Scientist: The target is a DUF2141 domain-containing protein from Sphingomonadales: MTITIAGLRNDKGVVQYCAAPRGSAFPDCEGTGVISGSVPISGQSATITLPRLANGEWAIAVFHDRNANGELDTFAGIPREGYGFSRNPGFRPRAPRFDEAVIELAGNANIDIRMRYLF

The starting binder is a nanobody: EVQLVESGGGLVQPGGSLRLSCTTSTSLDYIYAMGWYRQAPGKQRELVASITIFFPKKYADSMKGRFTISRDNARNTVFLEMNNLTTEDTAVYYCNALPFLESGGVGQYWGQGTQVTVSS

A model of the two together, with the target as the first chain:
Amino acid sequence: MTITIAGLRNDKGVVQYCAAPRGSAFPDCEGTGVISGSVPISGQSATITLPRLANGEWAIAVFHDRNANGELDTFAGIPREGYGFSRNPGFRPRAPRFDEAVIELAGNANIDIRMRYLF
Amino acid sequence: EVQLVESGGGLVQPGGSLRLSCTTSTSLDYIYAMGWYRQAPGKQRELVASITIFFPKKYADSMKGRFTISRDNARNTVFLEMNNLTTEDTAVYYCNALPFLESGGVGQYWGQGTQVTVSS
Repeated sequence: MTITIAGLRNDKGVVQYCAAPRGSAFPDCEGTGVISGSVPISGQSATITLPRLANGEWAIAVFHDRNANGELDTFAGIPREGYGFSRNPGFRPRAPRFDEAVIELAGNANIDIRMRYLF
Repeated sequence: EVQLVESGGGLVQPGGSLRLSCTTSTSLDYIYAMGWYRQAPGKQRELVASITIFFPKKYADSMKGRFTISRDNARNTVFLEMNNLTTEDTAVYYCNALPFLESGGVGQYWGQGTQVTVSS
């Protein structure tokens, strides 16, 4: 699976990601069976490659972690990170459900995710 | 509108522990981020810890390893577990919430604060 991230506000920090199988606590990326990691940002985009992902149903979440070096952004009081999900679900004033982001992986897949920023 | 109620503050000896709670009037699924802030007399309010619906927990460097933020979605509650407290941790601790707005973006709400006093 290859995931292309577009709409990054800047190239500071990294993109953190998780791929969550059905039955996980999506979008919570701390559950069993969740594949996670980080990738660098180039220009206003990033690429995530997951070549060994099992076939089946997955939901992908990505985060623009501006403070990859561990410092909190206290200037605005709360972290101002961007996020995105597989299938690019429209805005809802809540967390997306697994079924709103689910993709079926059968062999190779190319997934485009657009970043959203609330601030 | 989101209402926030803090509890769990009090007086504790140095080296002691406290657990702060912040209960919201709405499901945490509708809240992008929650945080704990503190303000000591004569100082600016500072972030202690935050948790978002999407990202890992974040902590100020001075609280690293001593404080833990967590949430219980079933009880609409965010916790701050504070260990190995020192007199420098004496402050009013405030809960903060950034709920999603239907128009996009987030709101901001503060609790009334709960006093933590660390003294021998």

With each chain numbered sequentially, how does it sit?

Colleague: Every structure and outcome here is computed, with no measured affinity behind it. The nanobody mostly covers target loops. In CDR1, Asp29 and Tyr32 hydrogen-bond to the backbone of target Ala95 and Glu81, respectively. In CDR2, Phe54 lies against target Pro27, Tyr83, Phe85, Ala95 and Pro96, while Lys58 forms salt bridges with target Asp65 and Glu81. CDR3 meets the target's Phe91 to Arg94 loop, Ile78, Leu118 and Phe119.

Scientist: What does Y59R do? This CDR2 tyrosine has no steady contact with the target.

Colleague: It is predicted to be tolerated, with no real gain, so the start remains the working design. Arg59 only grazes target Glu71 and Leu72, forming no salt bridge with the glutamate.

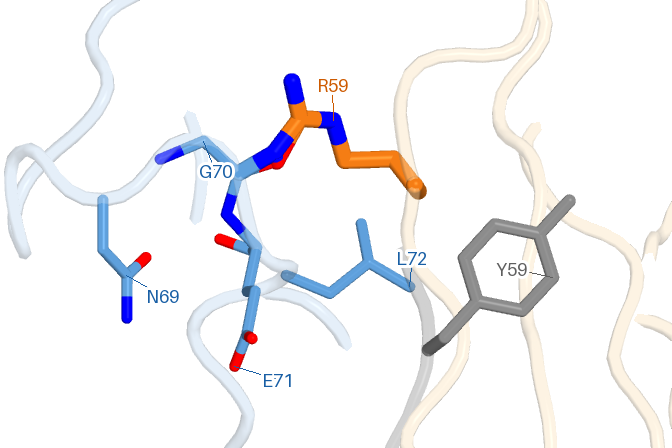
Y59R near target Glu71 and Leu72, with the old side chain gray, the new one orange and target residues blue. Only one of the repeated predictions is pictured each time, with dashes for its possible hydrogen bonds; the discussion ignores those that don't recur across predictions.

Scientist: And A33I, at a CDR1 alanine that also lacks a steady partner?

Colleague: Predicted binding is about the same, and Ala33 stays. The isoleucine reaches target Pro79, so there seems to be room for it, but the added nonpolar contact brings no clear benefit.

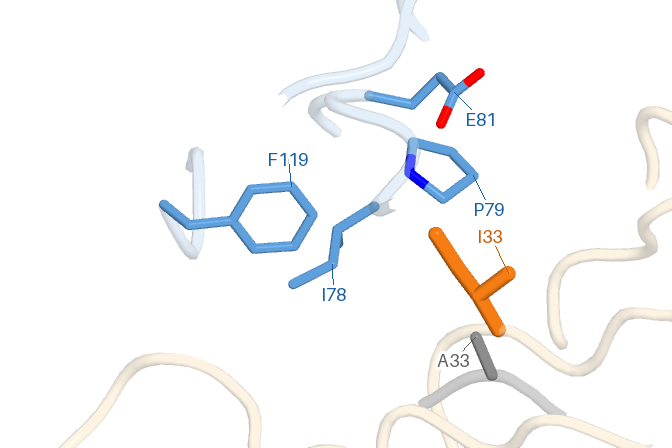
A33I with target Ile78, Pro79, Glu81 and Phe119.

Scientist: What about Y59F, removing the hydroxyl from that unengaged tyrosine?

Colleague: This mutant is neither a better nor a poorer predicted binder, so Tyr59 remains. The phenylalanine just brushes target Glu71. In this pose, the side chain apparently contributes little.

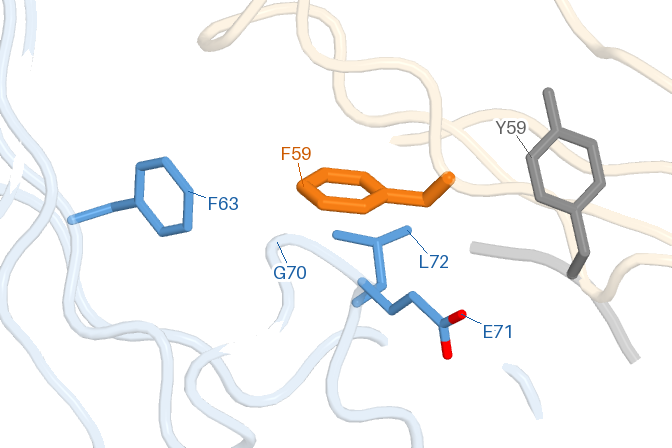
Y59F near target Gly70, Glu71 and Leu72.

Scientist: In CDR3, Phe100 rests against target Phe91, Pro93, Arg94 and Leu118. How does F100D fare?

Colleague: It is predicted to be severely damaging and is dropped. No reliable pose emerges. Although target Arg94 offers an opposite charge, a short carboxylate probably cannot replace a broad ring on this largely nonpolar surface.

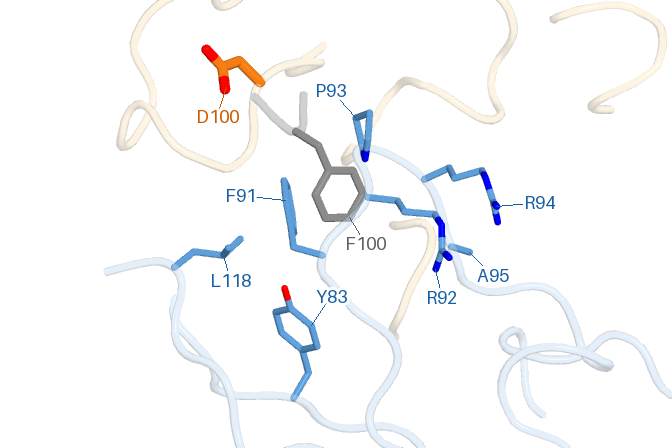
F100D with target Phe91, Pro93, Arg94 and Leu118.

Scientist: In CDR2, Pro56 only skims target Gln16. What happens with P56V?

Colleague: The mutant is a better predicted binder and becomes the working design. Val56 settles against target Phe63, while binder Phe55 moves from that ring to target Asp28. Binder Tyr37 gains a hydrogen bond to the backbone of target Ala76. Valine suits an aromatic neighbor, and losing proline's constraint may also let the loop settle differently.

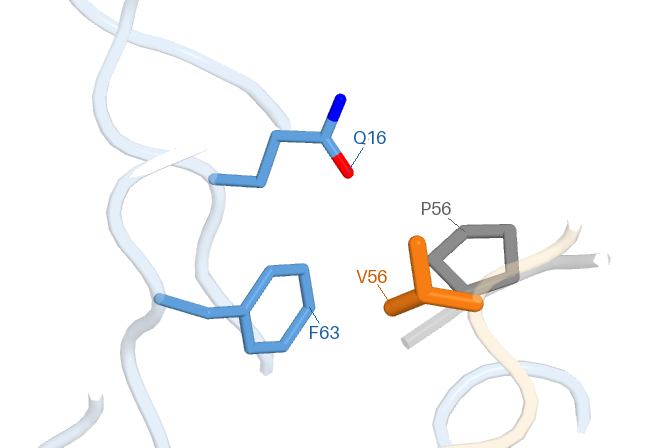
P56V with target Gln16 and Phe63.

Scientist: Nearby, the binder's Ile53 touches target Ala95. What about I53F?

Colleague: That substitution is predicted to be advantageous and joins Val56 in the working design. Phe53 keeps the Ala95 contact and extends to target Tyr83, Phe85 and Pro96, while binder Phe54 gives up Phe85. The larger, flat side chain probably fills this aromatic and proline-lined patch more completely.

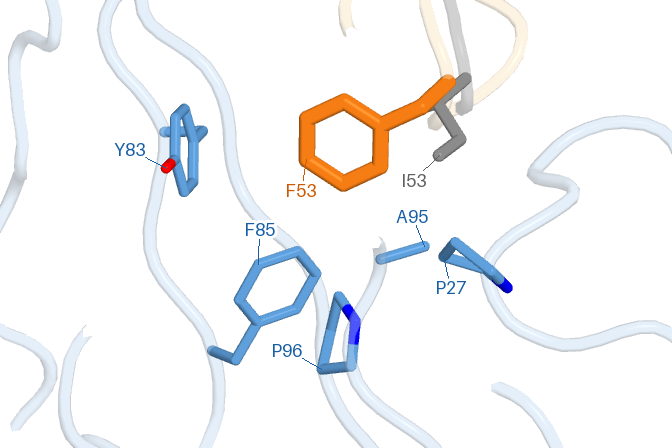
I53F with target Tyr83, Phe85, Ala95 and Pro96.

Scientist: Take F100E/Q108V, both in CDR3. Phe100 still covers target Phe91, Pro93, Arg94 and Leu118, and Gln108 lightly touches target Phe75 and Ala76.

Colleague: This is a far poorer predicted binder, with no dependable placement on the target, and it is set aside. Trading the ring for an acid is the likely cause, given F100D, but Val108's share cannot be separated.

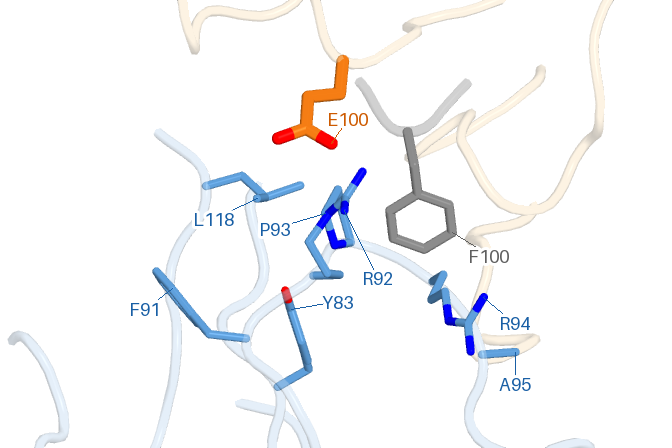
The F100E substitution with target Phe91, Pro93, Arg94 and Leu118.

Scientist: And F55I/F100T? Phe55 in CDR2 lies against target Asp28, and Phe100 has the same partners as before.

Colleague: The pair is predicted to be highly damaging, so neither is kept. The complex cannot be modelled with confidence. Both rings give way to smaller, beta-branched side chains that probably cover less surface, and either loss could be responsible.

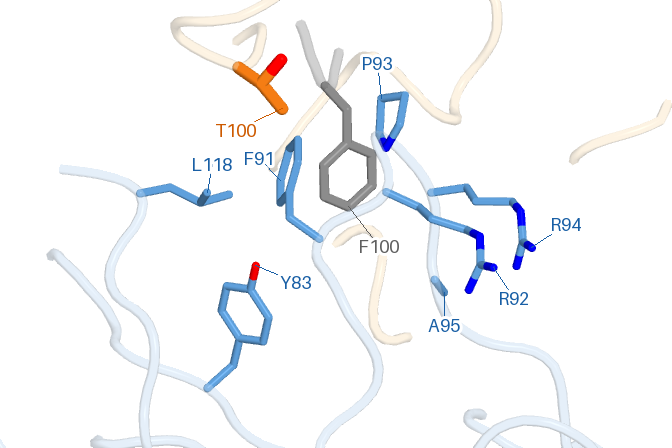
The F100T substitution with target Phe91, Pro93, Arg94 and Leu118.

Scientist: How about F100W/Q108E, replacing the ring on that Phe91 loop and the glutamine near target Phe75 and Ala76?

Colleague: The result is a better predicted binder, and both substitutions enter the working design. Trp100 contacts target Phe91, Pro93, Arg94 and Ala95, lets go of Leu118, and hydrogen-bonds to target Tyr83. Glu108 has no steady partner. Elsewhere, binder Tyr32 reaches target Arg80, and binder Leu47 gains a backbone hydrogen bond with target Thr74. An indole offers both a broad face and a hydrogen-bond donor, which could explain the gain, though no mutant isolates it.

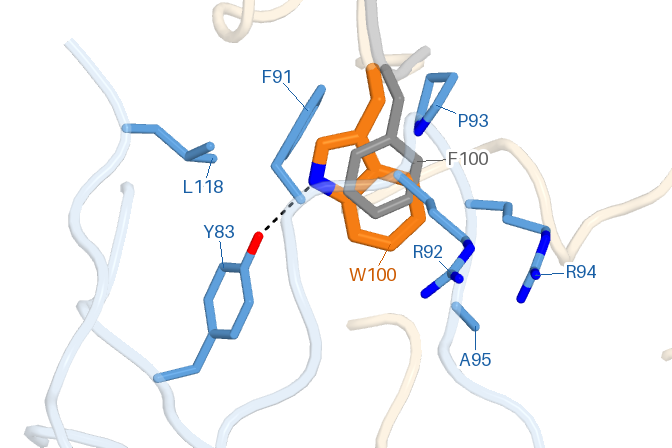
The F100W substitution with target Tyr83, Phe91, Pro93, Arg94 and Ala95.

Scientist: Gly104 in CDR3 makes only glancing contact with target Phe91 and Leu118. What does G104N do?

Colleague: It makes a much poorer predicted binder, so the glycine stays. Asn104 finds no steady partner. Binder Tyr32 and Phe53 both lose target Tyr83, and the salt bridge from binder Lys58 to target Glu81 disappears. The loop may need a backbone shape that glycine adopts most easily.

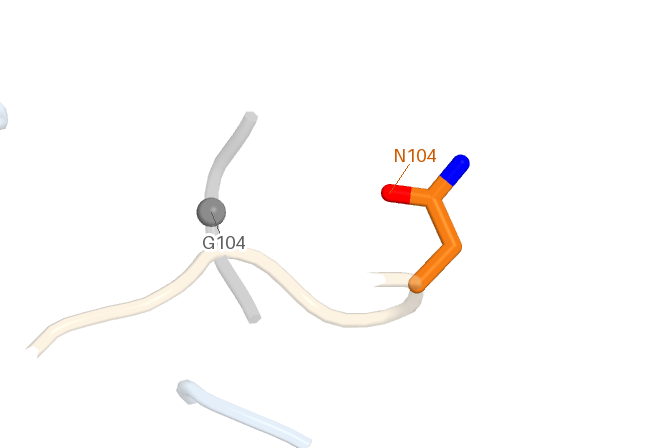
G104N, with no target residue close enough to be drawn.

Scientist: And G35D, at a CDR1 glycine that just reaches target Ile78?

Colleague: That is predicted to be damaging and is not adopted. Asp35 only brushes target Gly77 and Pro79, and binder Leu47 loses its hydrogen bond to target Thr74. A charge beside this nonpolar stretch probably sheds water without finding a compensating partner.

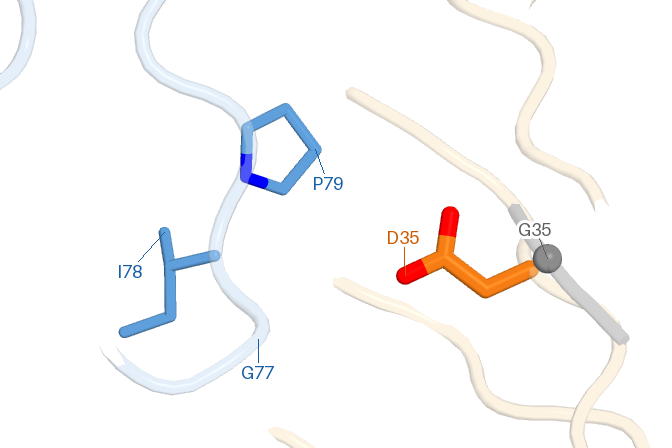
G35D with target Gly77, Ile78 and Pro79.

Scientist: What about Y59R/N96A? Tyr59 now shares a backbone hydrogen bond with target Leu72, and Asn96 in CDR3 grazes target Ile78.

Colleague: Together they are predicted to be very damaging, and the working design is unchanged. Arg59 keeps only a faint contact with Leu72, without the hydrogen bond, and Ala96 has no steady partner. Y59R was tolerated earlier, but position 59 was unengaged then, so the blame cannot simply go to N96A.

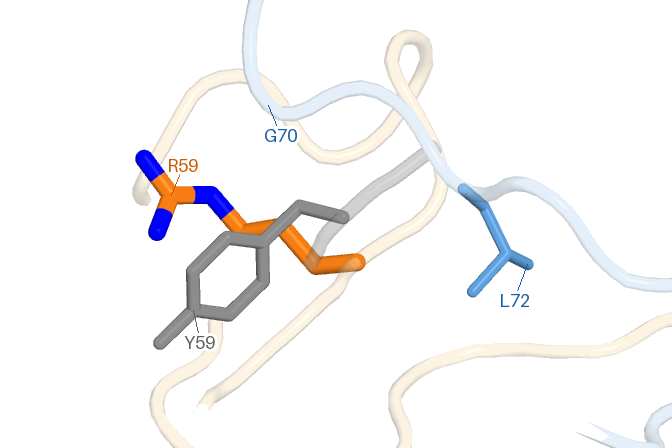
The Y59R substitution with target Gly70 and Leu72.

Scientist: In CDR3, Val106 sits against target Arg80 and Leu118. How does V106D do?

Colleague: It is a far poorer predicted binder and yields no trustworthy pose, so valine is retained. Aspartate could in principle pair with the arginine, but losing nonpolar contact with the leucine probably costs more.

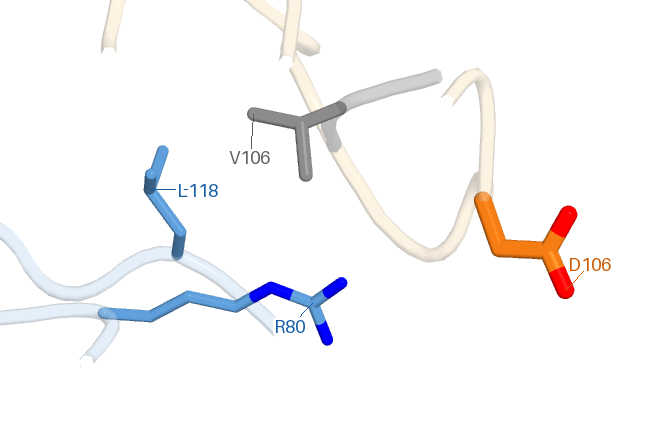
V106D with target Arg80 and Leu118.

Scientist: The binder's Phe55 now leans on target Asp28 and Glu30. What about F55L alone?

Colleague: The substitution is predicted to be strongly damaging, and Phe55 stays. Leucine touches the same residues, so the local contacts do not explain the drop. Farther off, binder Tyr32 loses target Arg80 and binder Gln44 loses target Phe75, suggesting that the ring helps set the overall fit.

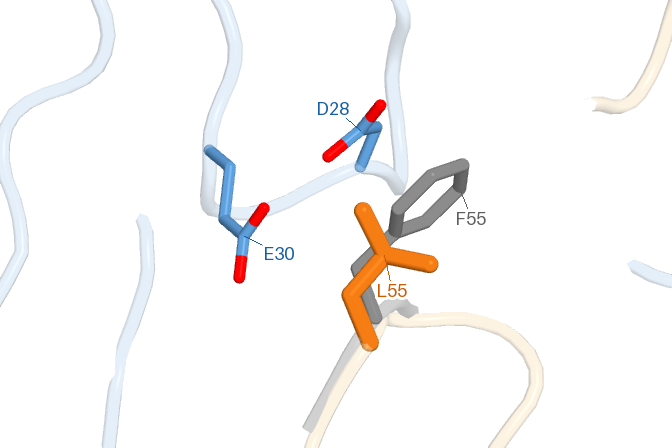
F55L with target Asp28 and Glu30.

Scientist: Leu101 in CDR3 lightly contacts target Phe91 and Pro93. What happens with L101P?

Colleague: A much poorer predicted binder results, and it is discarded. Pro101 meets target Leu118, but the pose shifts, and binder Leu47 loses its hydrogen bond to target Thr74. Proline restricts the backbone and removes an amide hydrogen, which may reshape the loop beside Trp100.

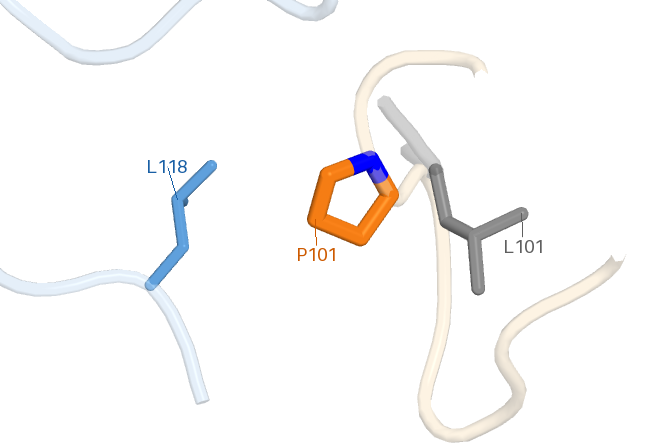
L101P with target Leu118.

Scientist: And G104S, at the glycine skimming target Phe91 and Leu118?

Colleague: Serine is predicted to be badly damaging, so Gly104 remains. It makes no steady contact, and binder Phe53 and Trp100 lose their contact and hydrogen bond, respectively, with target Tyr83. Since asparagine also disturbs contacts with that tyrosine, glycine's backbone freedom seems to matter here.

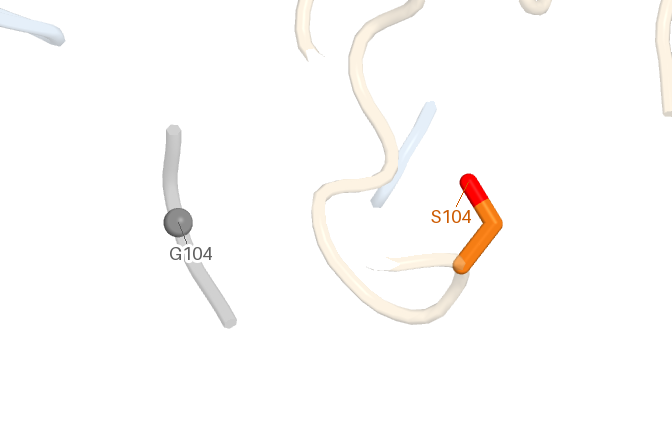
G104S, with no target residue near enough to be shown.

Scientist: Which design comes out best overall?

Colleague: The one carrying I53F/P56V/F100W/Q108E. It is a far better predicted binder than the start, with a confidently modelled interface: EVQLVESGGGLVQPGGSLRLSCTTSTSLDYIYAMGWYRQAPGKQRELVASITFFFVKKYADSMKGRFTISRDNARNTVFLEMNNLTTEDTAVYYCNALPWLESGGVGEYWGQGTQVTVSS

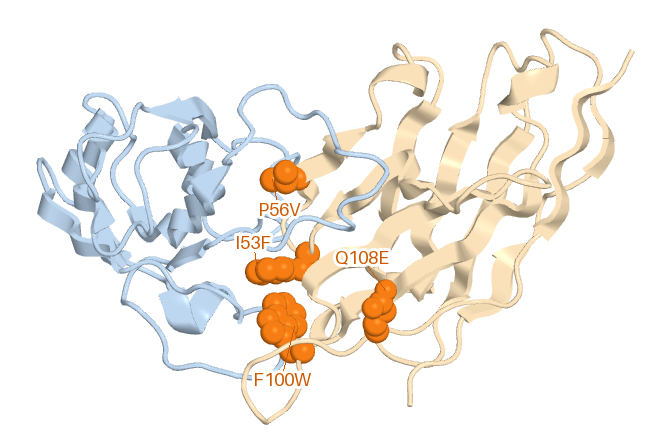
The final complex, with the target pale blue, the binder pale orange and side chains that differ from the start as orange spheres.

Scientist: So what does this target want from a binder?

Colleague: The predictions favor aromatic side chains around target Tyr83. Binder Phe53 and Phe54 cover it and its neighbors, while Trp100 hydrogen-bonds to it and lies along the Phe91 to Ala95 loop. They also favor phenylalanine over leucine at binder position 55, and valine at 56 and 106, facing target Phe63 and Leu118 respectively.

Polar contacts complete the modelled interface. Binder Lys57 pairs with target Glu30, and Lys58 with target Asp65 and Glu81, while binder Asp29, Tyr32, Leu47 and Tyr59 hydrogen-bond to the target's backbone. None of these is shown to be essential on its own.

The predictions argue against aspartate at binder positions 35, 100 and 106, even where a target arginine is close, and against proline at 101 or replacing Gly104. A residue that hardly touches the target may still shape the loop that does.